# Reshaping a nanobody's interface with a KTSC domain-containing protein

The surface covered by this nanobody spanned a stretch of beta strands, the loops beside them and one face of a helix, mixing aromatic and aliphatic side chains with acidic ones. It belonged to a KTSC domain-containing protein from an unclassified Caudoviricetes virus, and the sequence may represent just one domain. All structures and binding outcomes here were computed, and none was checked by experiment.

Target sequence: MALPGEMLKVTFPAKIYIASTMYEFSVELDYTFWEDGSYTTFQVRMLVPGWPESVFPLQFKESLLKDQNFKSQMTKHIQKVRHYELNGG

Starting nanobody: QVQLQESGGGLVQPGGSLRLSCAASGDTSSIEFSGWYRQSPGKQRELVATIFRDGIAKHVYSVKGRFTISRENAKNAWYLQMNSLKPEDTGVYYCHAQLPGFQQSWGQGTQVTVSS

A model of the two together, with the target as the first chain:
Amino acid sequence: MALPGEMLKVTFPAKIYIASTMYEFSVELDYTFWEDGSYTTFQVRMLVPGWPESVFPLQFKESLLKDQNFKSQMTKHIQKVRHYELNGG
Amino acid sequence: QVQLQESGGGLVQPGGSLRLSCAASGDTSSIEFSGWYRQSPGKQRELVATIFRDGIAKHVYSVKGRFTISRENAKNAWYLQMNSLKPEDTGVYYCHAQLPGFQQSWGQGTQVTVSS
């Protein structure tokens, strides 16, 4: 079971809009969570088979962390992992 | 670019106290949040405490109530007050700054040894 403050990774399929088109990318986060249920993200990686992660500009990745739709997806998956660990599955 | 330098480590008996300091230089206005990590021999570096721009401080469970992170914006510095030290707190303590573009800056580390 992960403790608050531990460095964790989560990978999830994220729905991301580019020029009004919805794409689904596998996204990996480096994060930690706190006792109050909040979390802090340190890194976002876009995982697209056959493409190096470097094809995504840093400004694009920074904009995702400000986007409310993406933030909601991050929170959902981080809380799902935390709920799974607290309840054993 | 941001450069970090720790100070204040040392040898202390169990139950004792130390205060670590981190001095930041360079583009310090770019720091998104900052904190302290520690690393014991043979283990991964672990987060100890974080302080955010709004002044909210967060501590990991194992140090809560014993350690306090604080920040002095006028000096571009933050501190870790460590009280009630235990042998398991022994390790190298690194100050940390999170920068734009998912970049991070680290100090070189300061040794804290808690031993009788």

Residues are numbered sequentially along each chain, not by an antibody scheme. In the starting model, the nanobody's CDR1 and CDR2 rested on the target's strands, its framework met the loops, and CDR3 reached from the strands to the helix. Each mutant was made from the best design so far, called the template, and compared with it.

## 1. P100Y

P100, in the binder's CDR3, only grazed target E62 on the helix. The binder bearing P100Y was predicted to stick better than the template, and it became the new template. Tyrosine also just grazed E62, so contacts did not explain the gain. Removing proline's backbone constraint may have helped the loop settle.

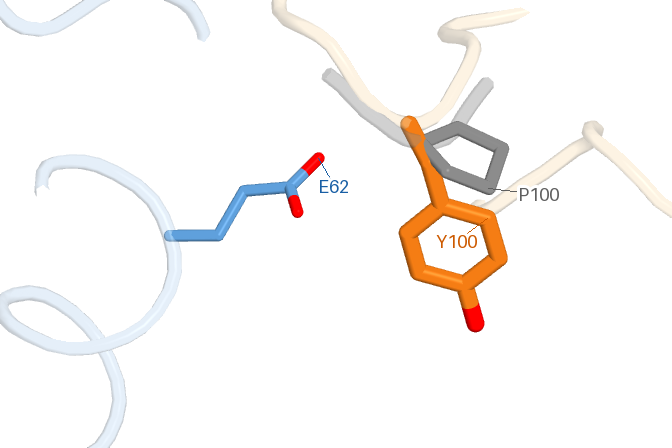
P100Y beside target E62, with the old side chain in gray, the new one in orange and target residues in blue. In every panel, a dashed line is a polar contact in that particular model; the description keeps to bonds found in a majority of the models.

## 2. Q98V

CDR3 residue Q98 packed against target F42 and hydrogen-bonded to its backbone. The Q98V variant showed greatly reduced predicted binding and was dropped. No reliable pose emerged. Valine's side chain cannot form hydrogen bonds, and this template may have depended on that link to the strand.

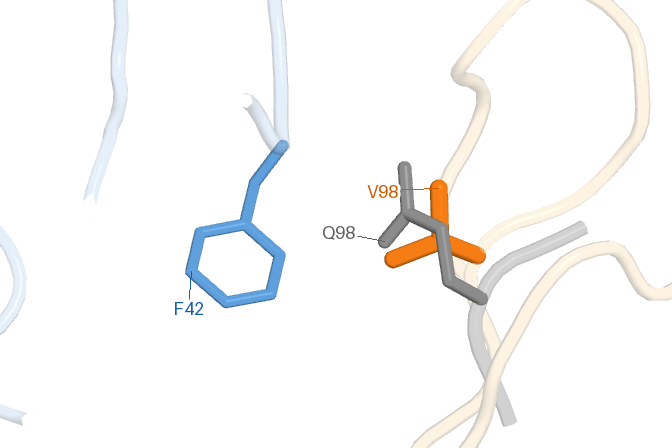
Q98V near target F42.

## 3. K58S

K58, in CDR2, lay against target W34, formed a salt bridge with D36 and hydrogen-bonded to S38. Between K58S and the template, the computed advantage went to the template by a wide margin. The mutant could not be placed with confidence. Serine is short and uncharged, so it probably could neither cover the tryptophan nor pair with the aspartate.

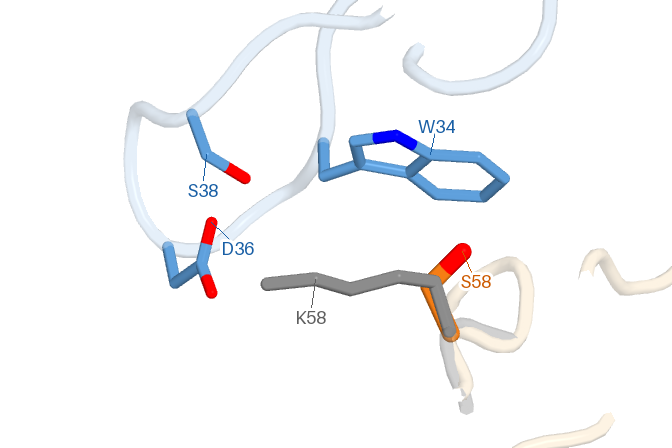
K58S laid onto the template's pose, with target W34, D36 and S38.

## 4. Y100S

Binder Y100 made only glancing contact with target E62. In the model, the Y100S variant seemed to bind about as strongly as the template, so tyrosine stayed. Serine brushed E62 in the same way, suggesting that the earlier gain owed more to losing proline than to adding a ring.

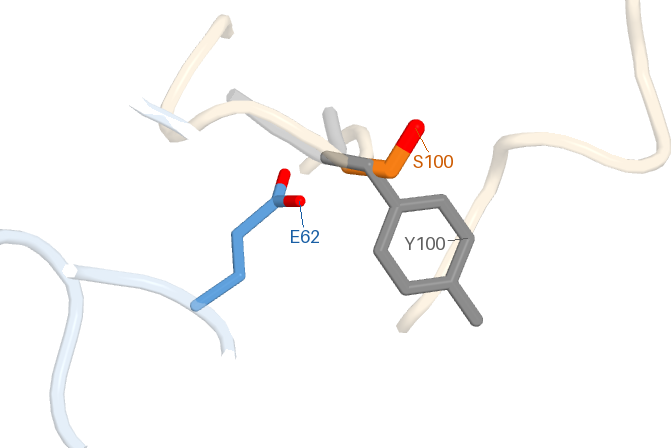
Y100S beside target E62.

## 5. H96W/Q98I/Y100Q/F102K

All these replacements fell in CDR3. H96 lightly touched target F42, Q98 packed and hydrogen-bonded there, Y100 grazed E62, and F102 nestled among Q43, V44, K61, E62 and L65. The mutant was predicted to stick far worse than the template and was discarded. It had no dependable pose. Putting a charge into F102's partly hydrophobic site and losing Q98's hydrogen bond were both plausible causes, but neither was isolated.

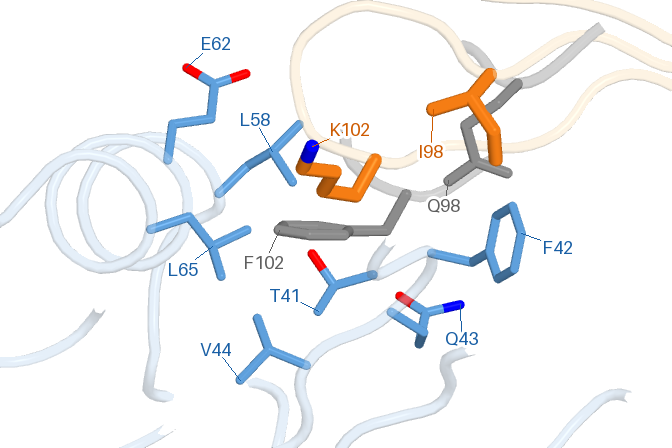
F102K and Q98I with target residues including F42, V44, E62 and L65.

## 6. K58W

Binder K58 contacted target W34, D36 and S38. The K58W variant showed sharply reduced binding in the prediction and was set aside. Its position on the target was unresolved. Tryptophan offers ample packing surface but no charge for D36, so bulk apparently could not substitute for lysine.

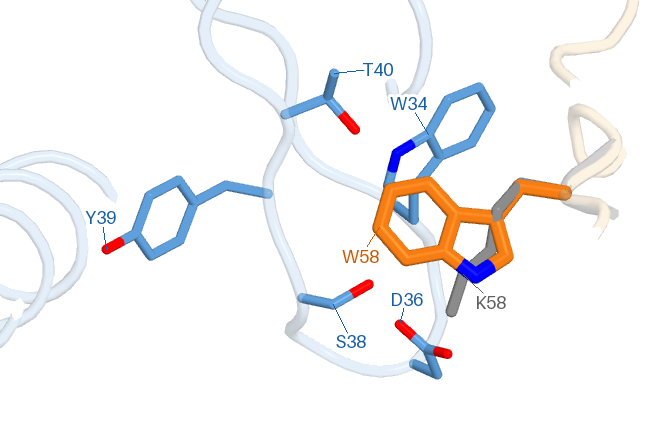
K58W laid onto the template's pose, with target residues including W34, D36 and S38.

## 7. T50R

T50, in CDR2, packed against target W34. For T50R, the modelled comparison strongly favored the template, which was retained. No convincing complex formed. A long, charged arginine probably did not fit where a compact threonine had met the aromatic ring.

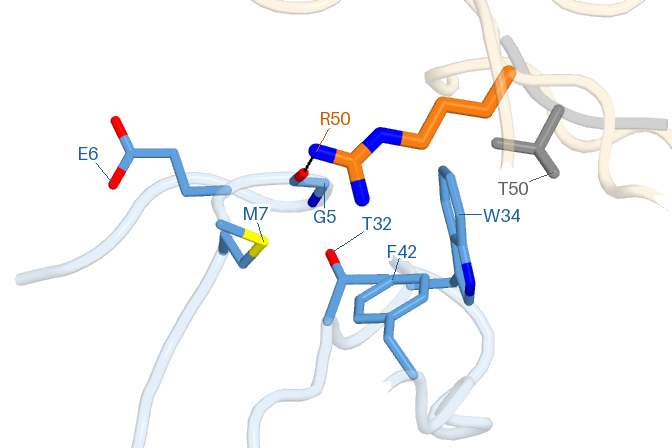
T50R with target residues including M7, W34 and F42.

## 8. S29R/G101L/F102Y/Q103R

S29 in CDR1 and Q103 in CDR3 had no stable target contacts. G101 hydrogen-bonded through its backbone to target E62, while F102 packed between the Q43–V44 strand and the helix. This variant was expected to bind more strongly than the template, and all its replacements were carried forward.

L101 now packed against target E62, L65 and K66, and Y102 against T41, Q43, V44 and L65. R103 formed a salt bridge with E62, while R29 still made no lasting contact. Elsewhere, binder Y61 met target L3 and made a backbone hydrogen bond with P4, binder Q104 hydrogen-bonded to the F42 backbone, and binder K58 lost its bond to S38. Fuller coverage of the helix and the new charge pair may both have helped, though this mutant could not separate them.

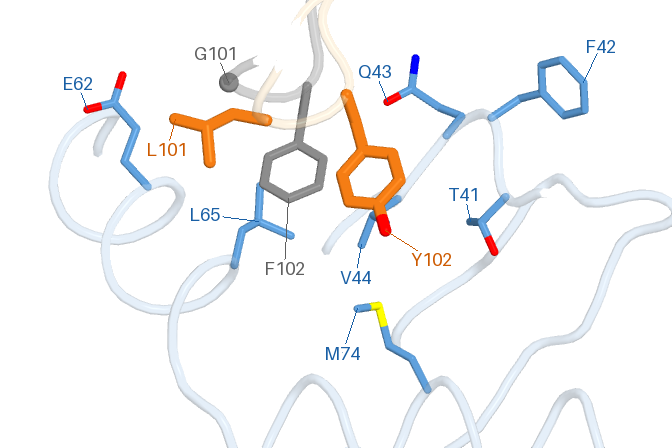
F102Y and G101L, with the old binder laid onto the new pose, near target residues including V44, E62 and L65.

## 9. F33P

F33, in CDR1, rested on target T40 and F42. The binder bearing F33P was predicted to stick worse than the template and was not kept. Proline made no steady contact, and binder F52 and L101 came away from T40 and K66, respectively. Binder Y100 gained packing and a hydrogen bond with E62, and Y102 reached F42, but these did not compensate. Proline's rigid backbone may have disturbed the neighboring structure.

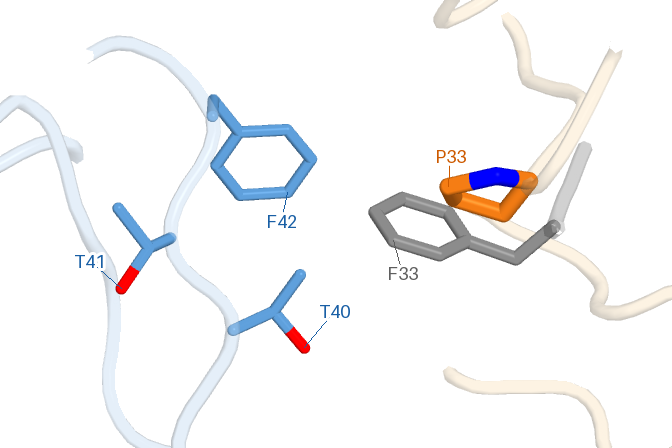
F33P near target T40, T41 and F42.

## 10. Q98V

In the current template, binder Q98 still packed against target F42 and hydrogen-bonded to its backbone. The Q98V variant showed improved predicted binding and became the template. Valine only brushed F42, and binder L101 lost K66, but framework Y37 gained target M7 while L47 gained G5 and M7.

This same replacement had been very costly in mutant 2. Since then, binder Q104 had acquired its own bond to the F42 backbone, perhaps freeing position 98 to shrink and let the framework settle closer. A replacement's effect can depend on the sequence around it.

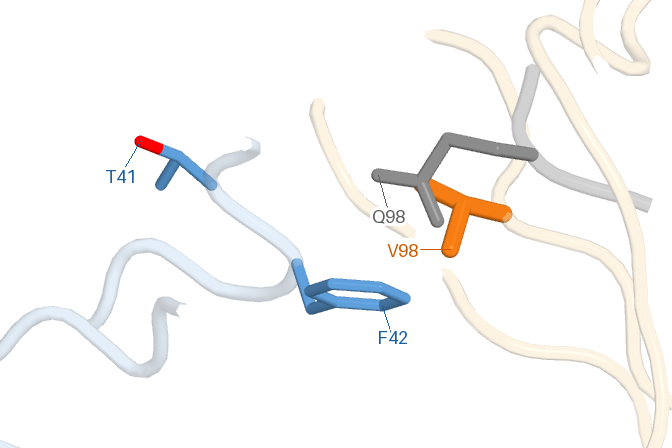
Q98V near target T41 and F42.

## 11. S34A/V98F/L101G/Q104E

Binder S34, in CDR1, had no regular contact, and V98 grazed target F42. L101 packed against L58, E62 and L65 and made a backbone hydrogen bond to K61. Q104 bonded to the F42 backbone and lay against Q43. The predicted advantage lay heavily with the template, which stayed. The mutant found no trustworthy pose. It lost leucine's packing surface, added bulk at 98 and removed the side-chain hydrogen donor at 104, any of which could have mattered.

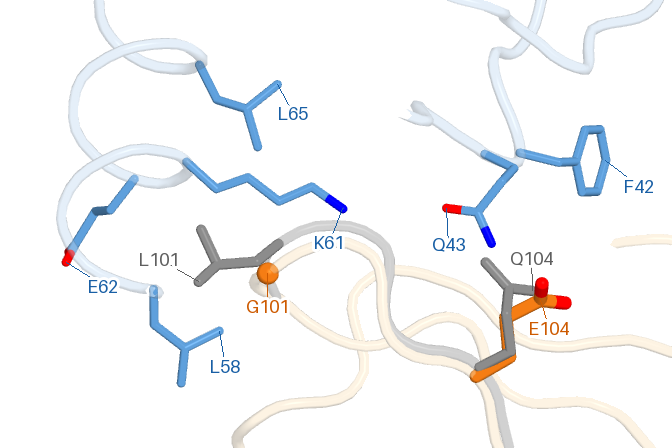
L101G and Q104E laid onto the template's pose, with target residues including F42, Q43, L58 and L65.

## 12. F33G/Y100F/Y102L/Q104K

Binder F33 covered target T40 and F42, and Y100 packed and hydrogen-bonded with E62. Y102 lay along T41 through V44 and touched L65, while Q104 held the F42 backbone and Q43. By prediction, this variant seemed to bind far less strongly than the template, and it was rejected. Its placement was uncertain. Several contacts on both strand and helix were altered together, so no single replacement could be blamed.

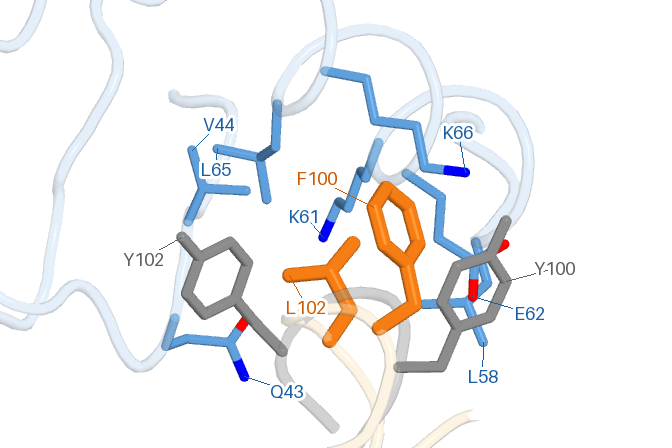
Y102L and Y100F with target residues including Q43, V44, E62 and L65.

## 13. H59W

H59, in CDR2, made slight contact with target W34. The binder bearing H59W was predicted to stick about as well as the template, so histidine remained. Tryptophan merely skimmed P4 and W34, and binder K64 gained packing with E35. The position was probably too peripheral for a larger ring to help.

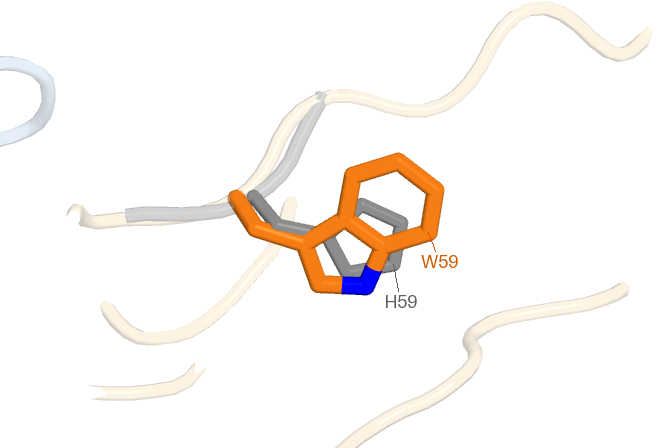
H59W, with no target residue close enough to be drawn.

## 14. Y102R

Binder Y102 bridged the target's T41–V44 strand and helix residue L65. The Y102R variant showed a steep drop in computed binding and was abandoned. The model could not settle on a pose. A flexible, charged arginine was probably a poor substitute for an aromatic ring against V44 and L65.

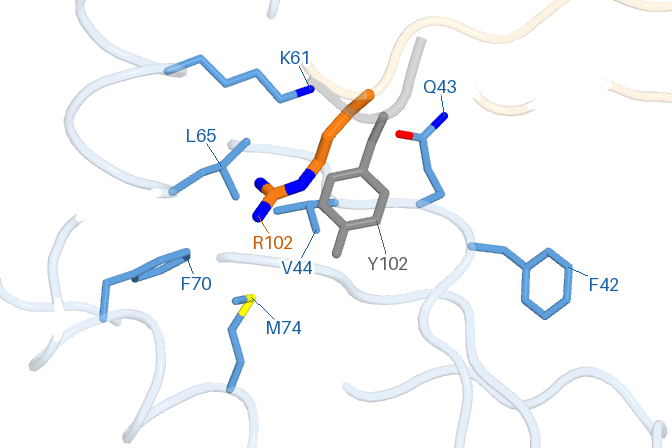
Y102R laid onto the template's pose, with target residues including F42, V44 and L65.

## 15. L101R

Binder L101 sat against target L58, E62 and L65, with its backbone bonded to K61. Against L101R, the template held a large predicted advantage and was kept. No credible pose resulted. Although E62 offered an opposite charge, the flanking leucines probably suited a nonpolar side chain better.

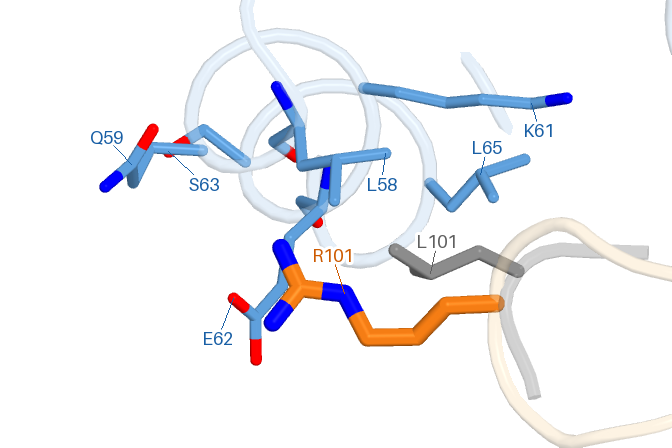
L101R laid onto the template's pose, with target residues including L58, K61, E62 and L65.

## 16. F33N

Binder F33 packed against target T40 and F42. The F33N variant was expected to bind about as strongly as the template and was not adopted. Asparagine barely reached T40, binder T50 picked up F42, and L47 lost G5. The ring thus appeared dispensable here, suggesting that proline's earlier cost came from its backbone geometry.

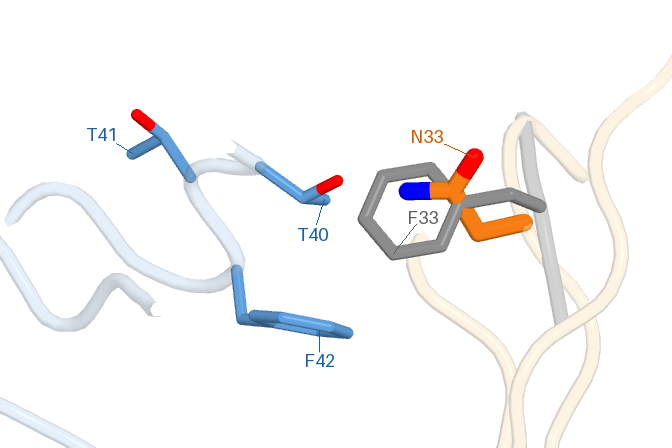
F33N near target T40, T41 and F42.

## 17. L101G

Binder L101 covered target L58, E62 and L65 and hydrogen-bonded to K61 through its backbone. The binder bearing L101G was predicted to stick far worse than the template, so leucine stayed. Glycine kept the K61 bond, and binder Y102 gained a backbone bond to Q43, but packing at 101 vanished. Contacts from binder L47 to M7 and Y61 to L3 were also lost, as was Y100's hydrogen bond to E62. Although the starting design had glycine here, this template apparently relied on leucine to steady the wider interface.

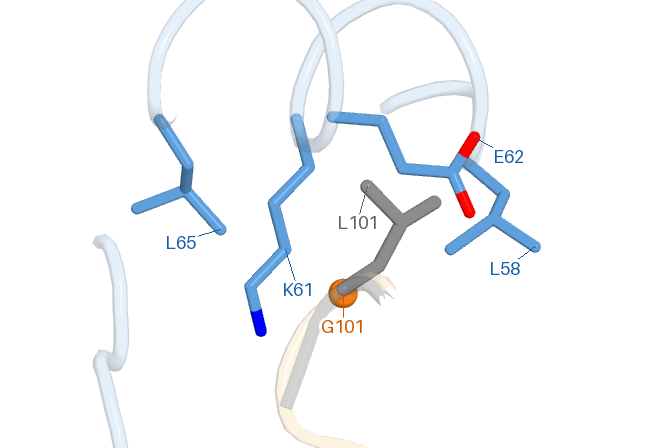
L101G with target L58, K61, E62 and L65.

## 18. K58I

Binder K58 packed against target W34 and formed a salt bridge with D36. The K58I variant showed much weaker predicted binding and was not retained. It lacked a well-defined pose. Isoleucine, like serine and tryptophan, cannot pair with D36, making the lost charge the likeliest shared cause.

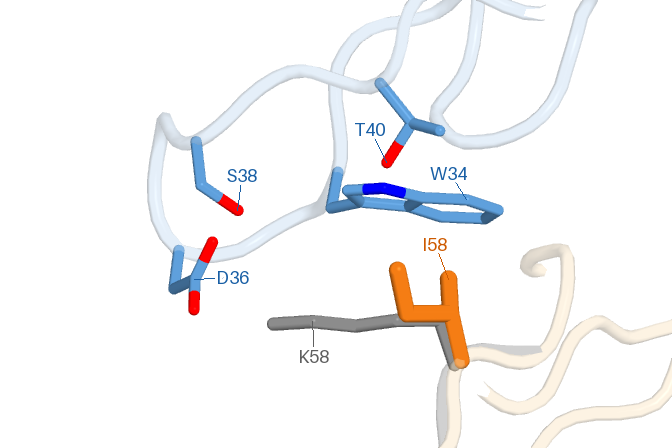
K58I laid onto the template's pose, with target W34, D36, S38 and T40.

## The final design and what the target favors

The best design overall was mutant 10, carrying S29R/Q98V/P100Y/G101L/F102Y/Q103R. It was predicted to bind far better than the starting nanobody, with moderate confidence in the modelled interface.

Final nanobody: QVQLQESGGGLVQPGGSLRLSCAASGDTRSIEFSGWYRQSPGKQRELVATIFRDGIAKHVYSVKGRFTISRENAKNAWYLQMNSLKPEDTGVYYCHAVLYLYRQSWGQGTQVTVSS

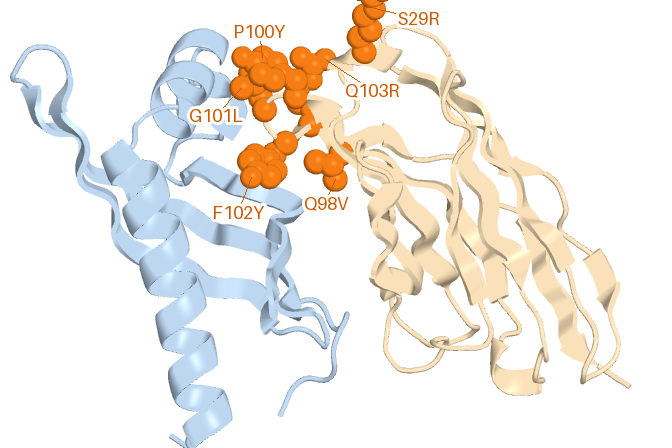
The whole final complex, with the target in pale blue, the binder in pale orange and side chains that differ from the start as orange spheres.

The predictions favored a binder anchored on both the target's strands and its helix. On the strand side, they favored lysine at binder position 58, lying against target W34 and pairing with D36, with a compact threonine nearby at 50. Toward the helix, they favored leucine at 101 against L58 and L65, and an aromatic ring at 102 between V44 and L65. Valine at 98 was favored only in the later template, where binder Q104 also bonded to the F42 backbone. Framework Y37, L47 and Y61 covered the target's N-terminal loop, though they were never varied.

Binder positions 33, 59 and 100 were more tolerant. The predictions argued against proline at 33 or 100, uncharged replacements at 58, arginine at 50, 101 or 102, and a return to glycine at 101.